Mutating a helical minibinder against a sugar-phosphate isomerase

The starting design was a 63-residue minibinder that laid two helices against a mostly helical patch of its target, an RpiB/LacA/LacB family sugar-phosphate isomerase from the Patescibacteria group. All structures and binding effects described here were predicted by computer, and none was measured.

The target sequence: MKVYLGADHGGFKLKETVKQWLNQQKIECEDLGNTIYDPVDDFVDFGVKVAEKVQKGSGKGILFCRAGGMALVANKFKGVEAVEVWNLATARHAKEHRDANVLGIPADYVDEKLVCAMIKLWLEAKVRPEKKYQRRIDKIKQIEERNFV

The starting binder: QSSSQDEDALEAVLEHFEEQYKKASEEDREAVVKEYDEVVKVLGFKDLEEFREYVERIRRRRQ

The two are predicted to dock like this:
């Protein structure tokens, strides 16, 4: 399983921290940028790059920006189920309740000390077995099938 | 295999639990414990007590 990373300048530091952690965990990752700090870059450009990779394969994505919006971008891609997460609970629920394959991480709202634990929870959690969670996941998929051309 | 950054992540979880527990009203503390018990089970621990003991050993070793 491969993890794709993307960030604008507002998420750049957090992306670099997470990239180092993923490498130490021996989790294969690919950094789709920005690979330099560029204060005038646009978060949408990196959201698109990650979402395209996730859409075409079986990998997962993690997107970082300042105030949020990466999940909005990624969810424009059929087959991408993105959620914004900002603490341990929302990171765990992104897998357990939603089976999300992309996380959006708004750096202004996340305790930097917790970000790697948040990702660990998302990667290690399992979708809850209760029927209501599977039913809700299926309903979201049905919306996608009807509305994407 | 544990690494120093993985141990840092686990320590951060315990520190965060301790902060939330202190800040919580007595009425809400049971819910905080229950939530973190679920968190540590995802991380591969039997329960919060086992997790706390594990992290305390890391803290003492690093001092």
């Amino acid at each position: 399983m491969k993890v794709y990373l993307g960030a604008d300048h507002g998420g750049f530091k957090l992306k670099e921290t997470v990239k180092q952690w993923l490498n130490q965990q021996k989790i294969e990752c690919e950094d789709l940028g920005n690979t330099i700090y560029d204060p005038v870059d646009d978060f949408v450009d990196f959201g698109v790059k990650v979402a395209e990779k996730v859409q075409k394969g079986s990998g997962k994505g993690i997107l970082f920006c300042r105030a949020g919006g990466m999940a909005l971008v990624a969810n424009k891609f059929k087959g991408v189920e993105a959620v914004e997460v900002w603490n341990l609970a929302t990171a765990r629920h992104a897998k357990e309740h939603r089976d999300a394959n992309v996380l959006g991480i708004p750096a202004d709202y996340v305790d930097e000390k917790l970000v790697c634990a948040m990702i660990k929870l998302w990667l290690e959690a399992k979708v809850r077995p209760e029927k209501k969670y599977q039913r809700r996941i299926d309903k979201i998929k049905q919306i996608e099938e009807r509305n994407f051309v | 295999q544990s690494s120093s950054q993985d141990e840092d992540a686990l320590e951060a979880v315990l520190e965060h639990f301790e902060e939330q527990y202190k800040k919580a009203s007595e009425e809400d503390r049971e819910a905080v414990v229950k939530e973190y018990d679920e968190v540590v089970k995802v991380l591969g621990f039997k329960d919060l007590e086992e997790f706390r003991e594990y992290v305390e050993r890391i803290r003492r070793r690093r001092q």

On the binder's first helix, Ala9, Ala12, Val13 and His16 rested on the target's Ala117, Lys113, Leu88 and Leu114, respectively. Near the N-terminus, binder Ser3 and Gln5 hydrogen-bonded to target Gln25 and Gln24, and binder Asp6 formed a salt bridge with target Lys120. From the second helix, Tyr36 touched the target's Leu88, while Val39, Val42 and Leu43 gathered around its Leu121. A script chose the mutations, and each variant was built on and compared with the best design so far, called the reference.

The alanine 9 to leucine variant was predicted to be a stronger binder than the starting design. Ala9, on the first helix, had reached only the target's Ala117, whereas leucine also lay against Trp21, Cys116 and Lys120. The longer hydrocarbon side chain probably filled a hollow that a methyl group had left mostly empty. Polar contacts shifted too: binder Asp6 left target Lys120 and replaced Ser3 as the partner of target Gln25, and binder Glu35 gained a salt bridge with target Arg92. This variant became the reference.

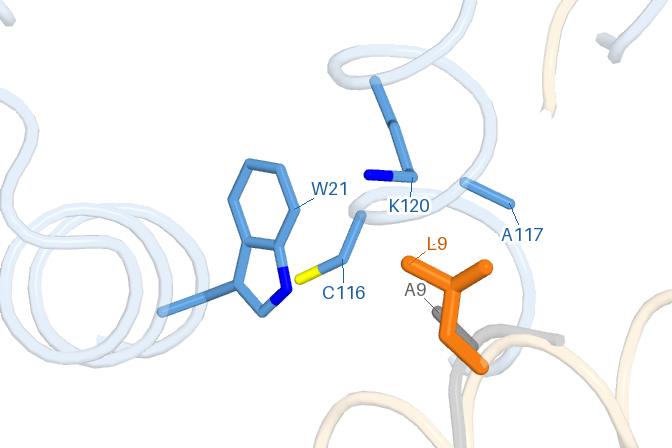
Alanine 9 to leucine, with the old side chain in gray, the new one in orange, and target Trp21, Cys116, Ala117 and Lys120 in blue. These views use one predicted model apiece and draw its polar contacts as dashes; the text follows the consensus of the predictions, so the two can differ.

When it came to glutamate 38 to alanine, predicted binding stayed about where it was. Glu38, on the second helix, only grazed the target's Arg92, and alanine did the same. Despite the opposite charges, the glutamate seemed to contribute little, and the reference was unchanged.

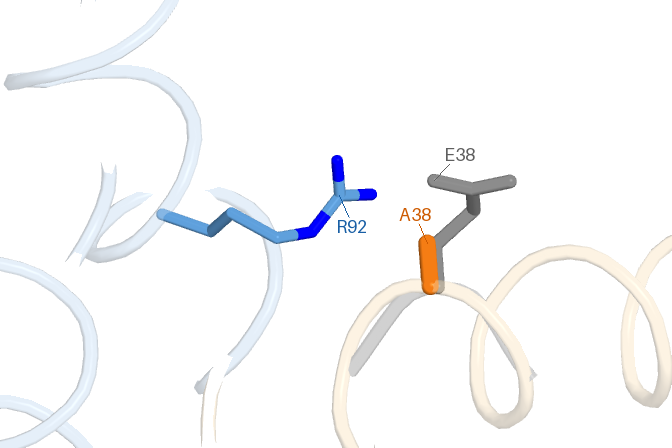
Glutamate 38 to alanine, beside target Arg92.

With glutamate 38 changed to tyrosine, modelled binding appeared greatly diminished. The tyrosine leaned on the target's Arg92 and hydrogen-bonded to its Glu96, which on paper was more than glutamate had managed. These contacts did not explain the drop, although a large, rigid ring may have been hard to accommodate here. The mutation was discarded.

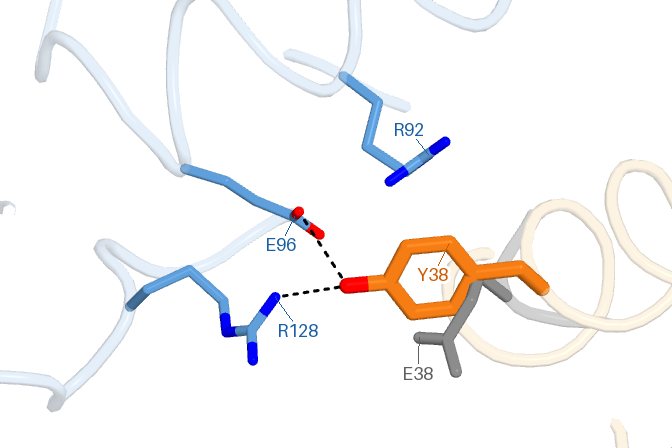
Glutamate 38 to tyrosine, with target Arg92, Glu96 and Arg128.

Grafting glutamate 38 to leucine onto the reference left its predicted grip on the target essentially unchanged. Leucine settled against the target's Arg92, whose long side chain offers some hydrocarbon surface, but the closer contact brought no clear benefit. Glu38 stayed.

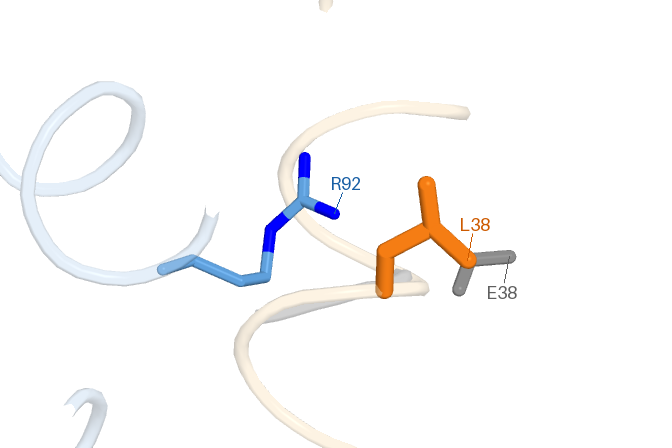
Glutamate 38 to leucine, next to target Arg92.

The valine 39 to isoleucine variant was expected to show stronger binding than the reference. Val39, on the second helix, had touched the target's Leu121, and isoleucine kept that contact while extending to Leu88. Isoleucine has valine's branched shape with one more carbon, apparently enough to span the gap between two hydrophobic target residues. The new reference carried both Leu9 and Ile39.

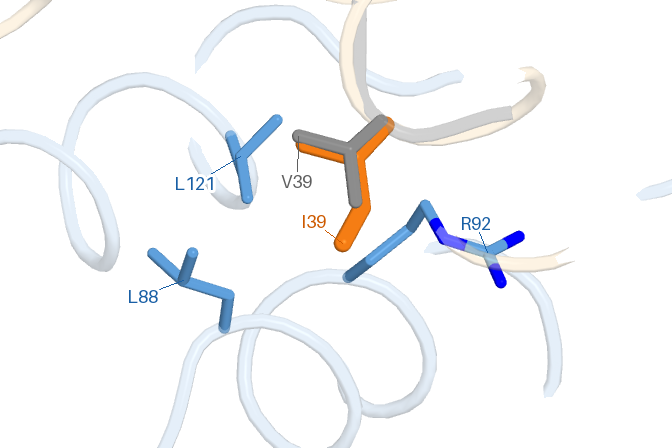
Valine 39 to isoleucine, among target Leu88, Arg92 and Leu121.

The glutamate 26 to glycine variant was no different from the reference in predicted binding. Position 26 belonged to the second helix, but neither residue made lasting contact with the target. Glycine generally destabilizes helices, though no such cost showed in this comparison. It was not carried forward.

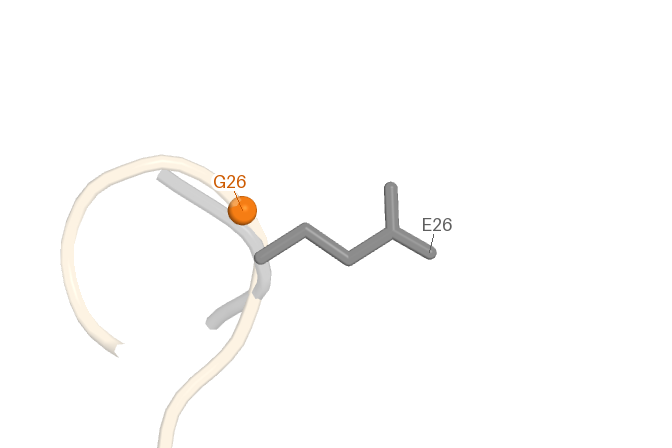
Glutamate 26 to glycine, with no target residue close enough to be drawn.

As for glutamate 35 to tyrosine, computed binding got much worse. In this reference, Glu35 on the second helix only brushed the target's Ala89 and Arg92. Tyrosine lay on Ala89 and hydrogen-bonded to its backbone, but the mutation removed a negative charge from beside the arginine. That charge may have mattered more than the light contact suggested, and Glu35 was retained.

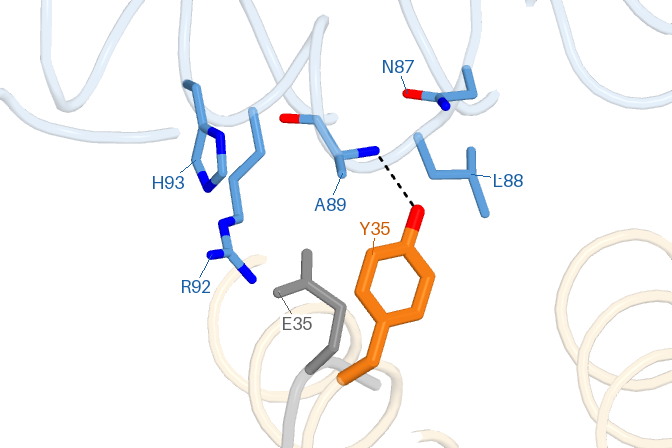
Glutamate 35 to tyrosine, with target Asn87, Leu88, Ala89, Arg92 and His93.

In the presence of glutamine 5 to asparagine, predicted binding appeared unaffected. Gln5, early in the first helix, both rested on the target's Gln24 and hydrogen-bonded to it. The shorter amide kept the hydrogen bond and gave up the packing, which seemed to be worth little. The reference stood.

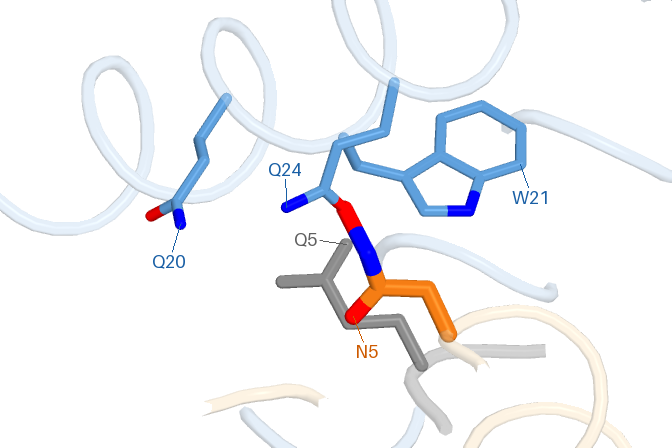
Glutamine 5 to asparagine, near target Gln20, Trp21 and Gln24.

Adding valine 42 to isoleucine left the modelled grip on the target much the same. Val42, on the second helix, already sat against the target's Leu121, Glu124 and Ala125. Isoleucine reached Arg92 as well, while binder Leu9 lost touch with target Lys120. The same extra carbon that had helped at position 39 here met a charged residue instead of a leucine, which may be why it gained nothing. Valine remained.

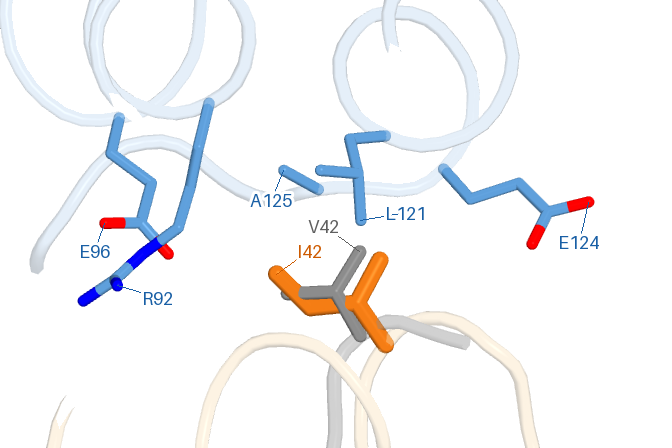
Valine 42 to isoleucine, with target Arg92, Glu96, Leu121, Glu124 and Ala125.

The valine 13 to leucine variant was predicted to bind more weakly than the reference. Both side chains reached from the first helix to the target's Leu88, and the variant even gained a salt bridge between binder Glu38 and target Arg92. The contacts offered no clear cause, but leucine may have been too long for a space that valine already filled. It was set aside.

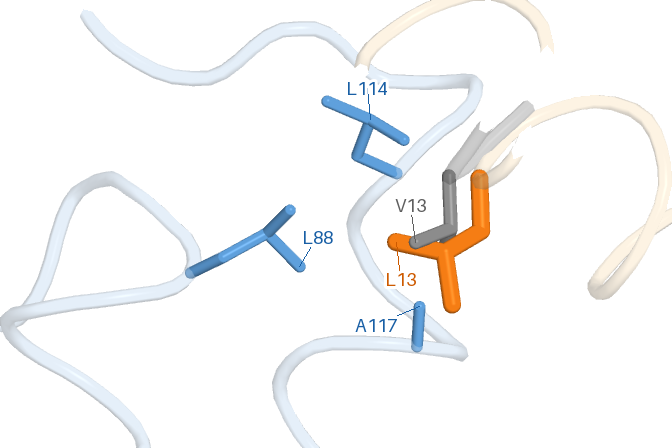
Valine 13 to leucine, facing target Leu88, Leu114 and Ala117.

The glutamate 38 to tyrosine variant, now built on the reference containing Ile39, was predicted to be a far weaker binder. Where glutamate had only skimmed the target's Arg92, the ring lay against Arg92 and Glu96 and hydrogen-bonded to the latter. Seeing the same loss in two backgrounds suggested that the trouble lay with tyrosine itself, since the smaller alanine and leucine had been tolerated. Glu38 was kept.

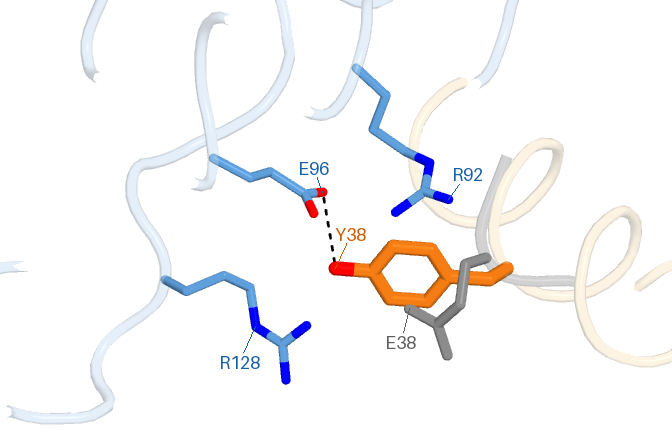
Glutamate 38 to tyrosine in the Ile39 background, with target Arg92, Glu96 and Arg128.

When it came to leucine 9 to glutamine, predicted binding got much worse. Of leucine's partners on the target, glutamine held on to Cys116 but lost Trp21, Ala117 and Lys120. Binder Ile39 also came away from target Leu88. Glutamine is close to leucine in size, so its polar amide was the likely problem in this largely nonpolar hollow. Leu9 stayed in place.

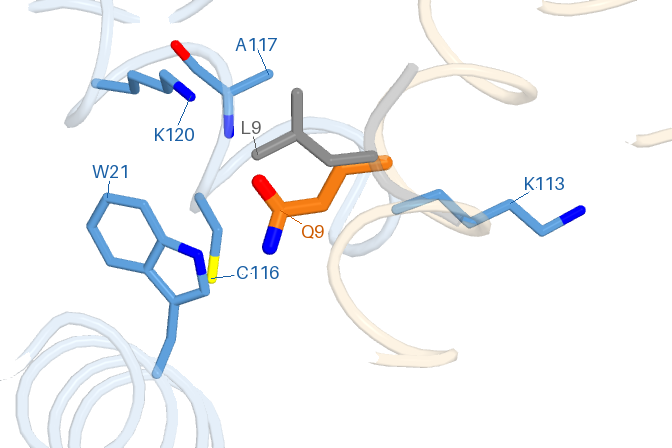
Leucine 9 to glutamine, among target Trp21, Lys113, Cys116, Ala117 and Lys120.

With glutamate 35 switched to lysine, computed binding appeared sharply diminished. Lysine, like glutamate, made only glancing contact with the target's Ala89 and Arg92, and binder Tyr36 slipped off target Leu88. The mutation put a positive charge next to a positive arginine. Taken with the tyrosine result, this suggested that position 35 needed its negative charge, and the reference kept it.

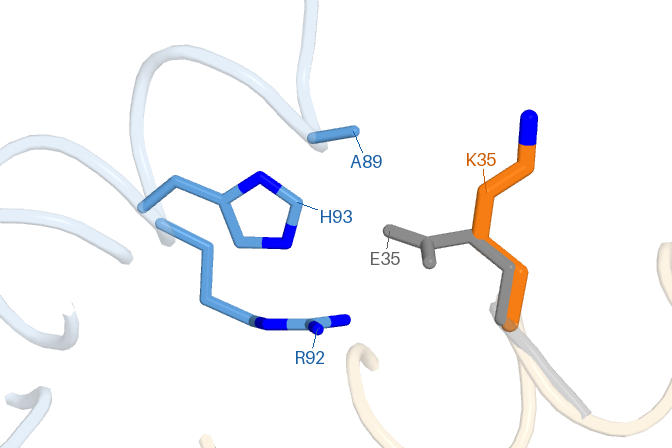
Glutamate 35 to lysine, beside target Ala89, Arg92 and His93.

Grafting glutamine 5 to alanine onto the reference made no real difference to its predicted grip. Alanine could not form the side-chain hydrogen bond to the target's Gln24, and it only just reached that residue and Trp21. Even the bond that asparagine had preserved thus seemed dispensable, perhaps because water can satisfy such groups equally well. With nothing gained, Gln5 remained.

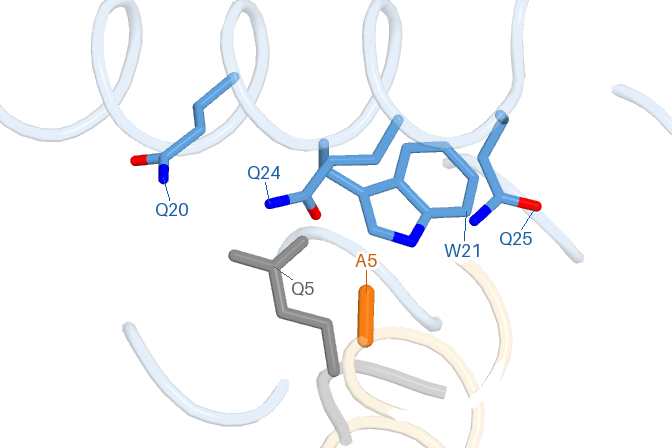
Glutamine 5 to alanine, near target Gln20, Trp21, Gln24 and Gln25.

The leucine 9 to tryptophan variant was expected to bind on par with the reference. Tryptophan covered the same target residues as leucine: Trp21, Cys116, Ala117 and Lys120. Elsewhere, binder Val13 lost contact with target Leu88, and binder Glu38 formed a salt bridge with target Arg92. The hollow apparently accepted a much larger hydrophobic group without rewarding the extra bulk, so leucine was retained.

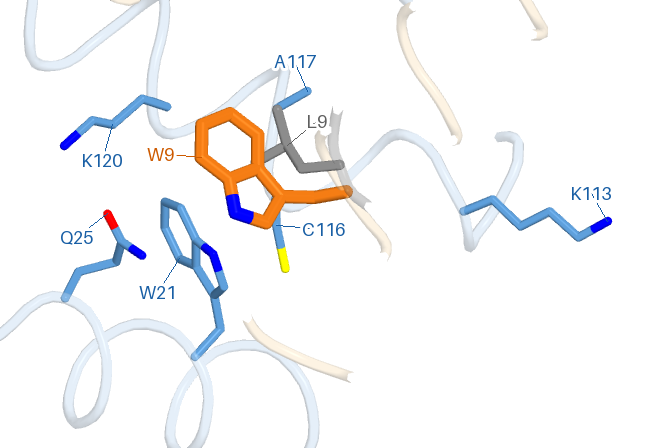
Leucine 9 to tryptophan, with target Trp21, Gln25, Lys113, Cys116, Ala117 and Lys120.

The leucine 43 to glutamate variant was a weaker binder than the reference in the predictions. Leu43, on the second helix, lay against the target's Lys120 and Leu121. Glutamate kept both contacts and added a salt bridge to Lys120, but it also came close to the target's negatively charged Glu124. Binder Leu9 lost its contact with Lys120, while binder Glu35 and Glu38 moved onto target Ala89 and Arg92. Repulsion, along with the cost of placing a charge against Leu121, probably outweighed the salt bridge. The mutation was dropped.

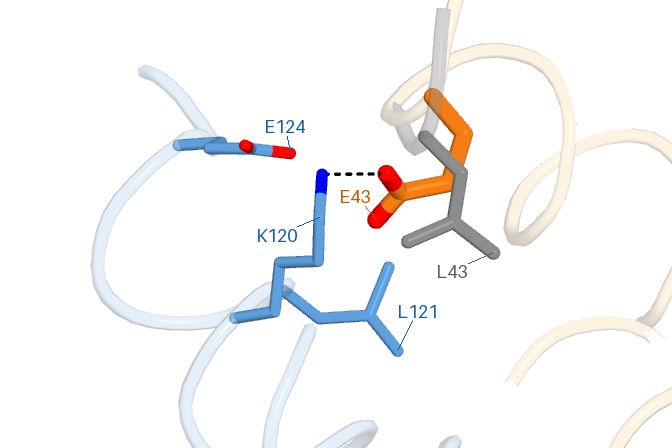
Leucine 43 to glutamate, against target Lys120, Leu121 and Glu124.

As for histidine 16 to aspartate, predicted binding got better. His16, on the first helix, had touched the target's Leu114, and aspartate touched both Leu114 and Leu88. Binder Glu35 and Glu38 settled against target Ala89 and Arg92, while binder Tyr36 left Leu88. A charged group beside two leucines is not an obvious improvement, and aspartate formed no salt bridge to explain it. The shorter side chain may have let the helices seat a little differently. Asp16 joined Leu9 and Ile39 in the reference.

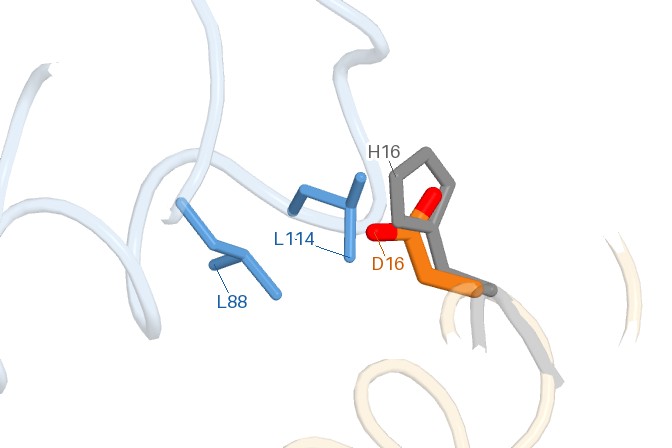
Histidine 16 to aspartate, beside target Leu88 and Leu114.

In the presence of glutamate 38 to alanine, this time alongside Asp16, modelled binding appeared unaffected. Glu38 now rested properly on the target's Arg92, and alanine reduced that to a faint touch, while binder Val42 picked up a contact with the arginine. As before, the glutamate seemed optional, and the reference did not change.

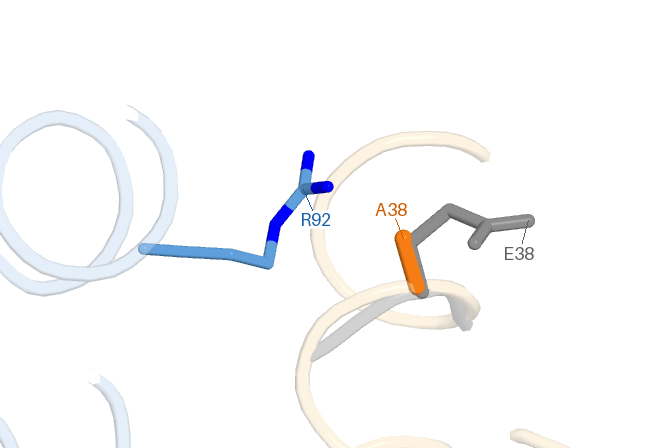
Glutamate 38 to alanine in the Asp16 background, next to target Arg92.

Putting aspartate 16 to isoleucine into the reference greatly loosened its predicted grip. Isoleucine kept the contact with the target's Leu114 but lost Leu88, and binder Val42 gained a contact with target Arg92. A hydrophobic residue might have seemed a natural match for two leucines, yet the results with histidine, aspartate and isoleucine together suggested a preference for something short and polar. The contacts alone did not account for so large a loss. Asp16 was kept.

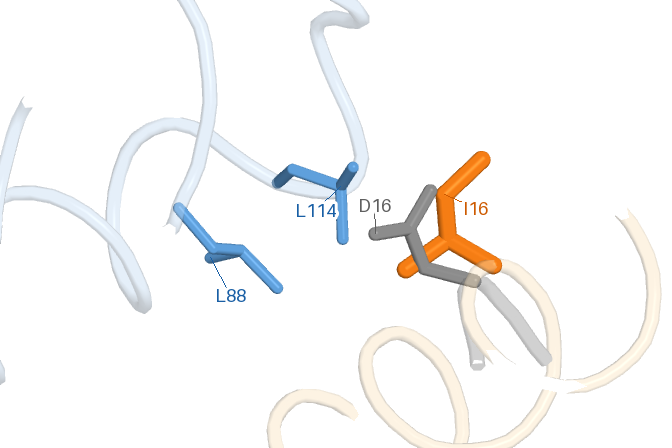
Aspartate 16 to isoleucine, with target Leu88 and Leu114.

The best design overall carried three mutations: alanine 9 to leucine, valine 39 to isoleucine and histidine 16 to aspartate. It was predicted to bind far better than the starting design, and its interface was modelled with confidence.

The final binder: QSSSQDEDLLEAVLEDFEEQYKKASEEDREAVVKEYDEIVKVLGFKDLEEFREYVERIRRRRQ

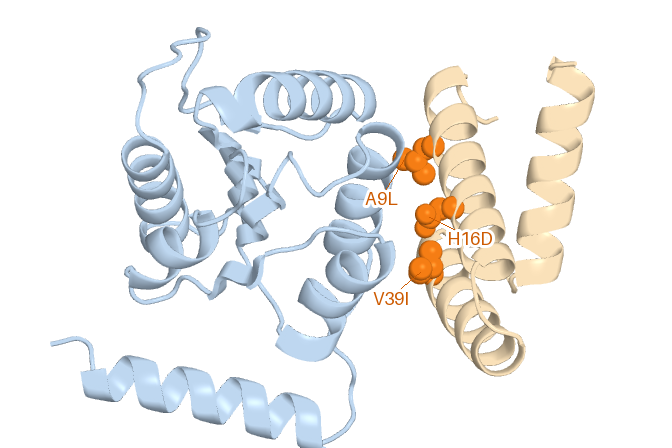
The whole final complex, with the target in pale blue, the binder in pale orange, and the side chains that differ from the start as orange spheres.

Against this target, the predictions favored a well-fitted hydrophobic center. Binder position 9 needed a sizeable nonpolar side chain for the hollow formed by target Trp21, Cys116, Ala117 and Lys120, with leucine sufficient and tryptophan no better. Isoleucine at position 39 linked target Leu88 and Leu121, valine at 13 suited Leu88, and leucine at 43 suited Lys120 and Leu121. At position 42, valine was enough.

Around that center, the predictions favored two acidic binder residues: aspartate at 16, for reasons that stayed unclear, and glutamate at 35, which formed a salt bridge with target Arg92 in the final model. Positions 5 and 26 tolerated the changes tried, and 38 accepted alanine or leucine. The choices to avoid were glutamine at 9, leucine at 13, isoleucine at 16, tyrosine or lysine at 35, tyrosine at 38 and glutamate at 43. Several of those added a hydrogen bond or salt bridge and still lowered predicted binding, so a new polar contact was a poor guide unless the side chain's size and charge also suited its surroundings.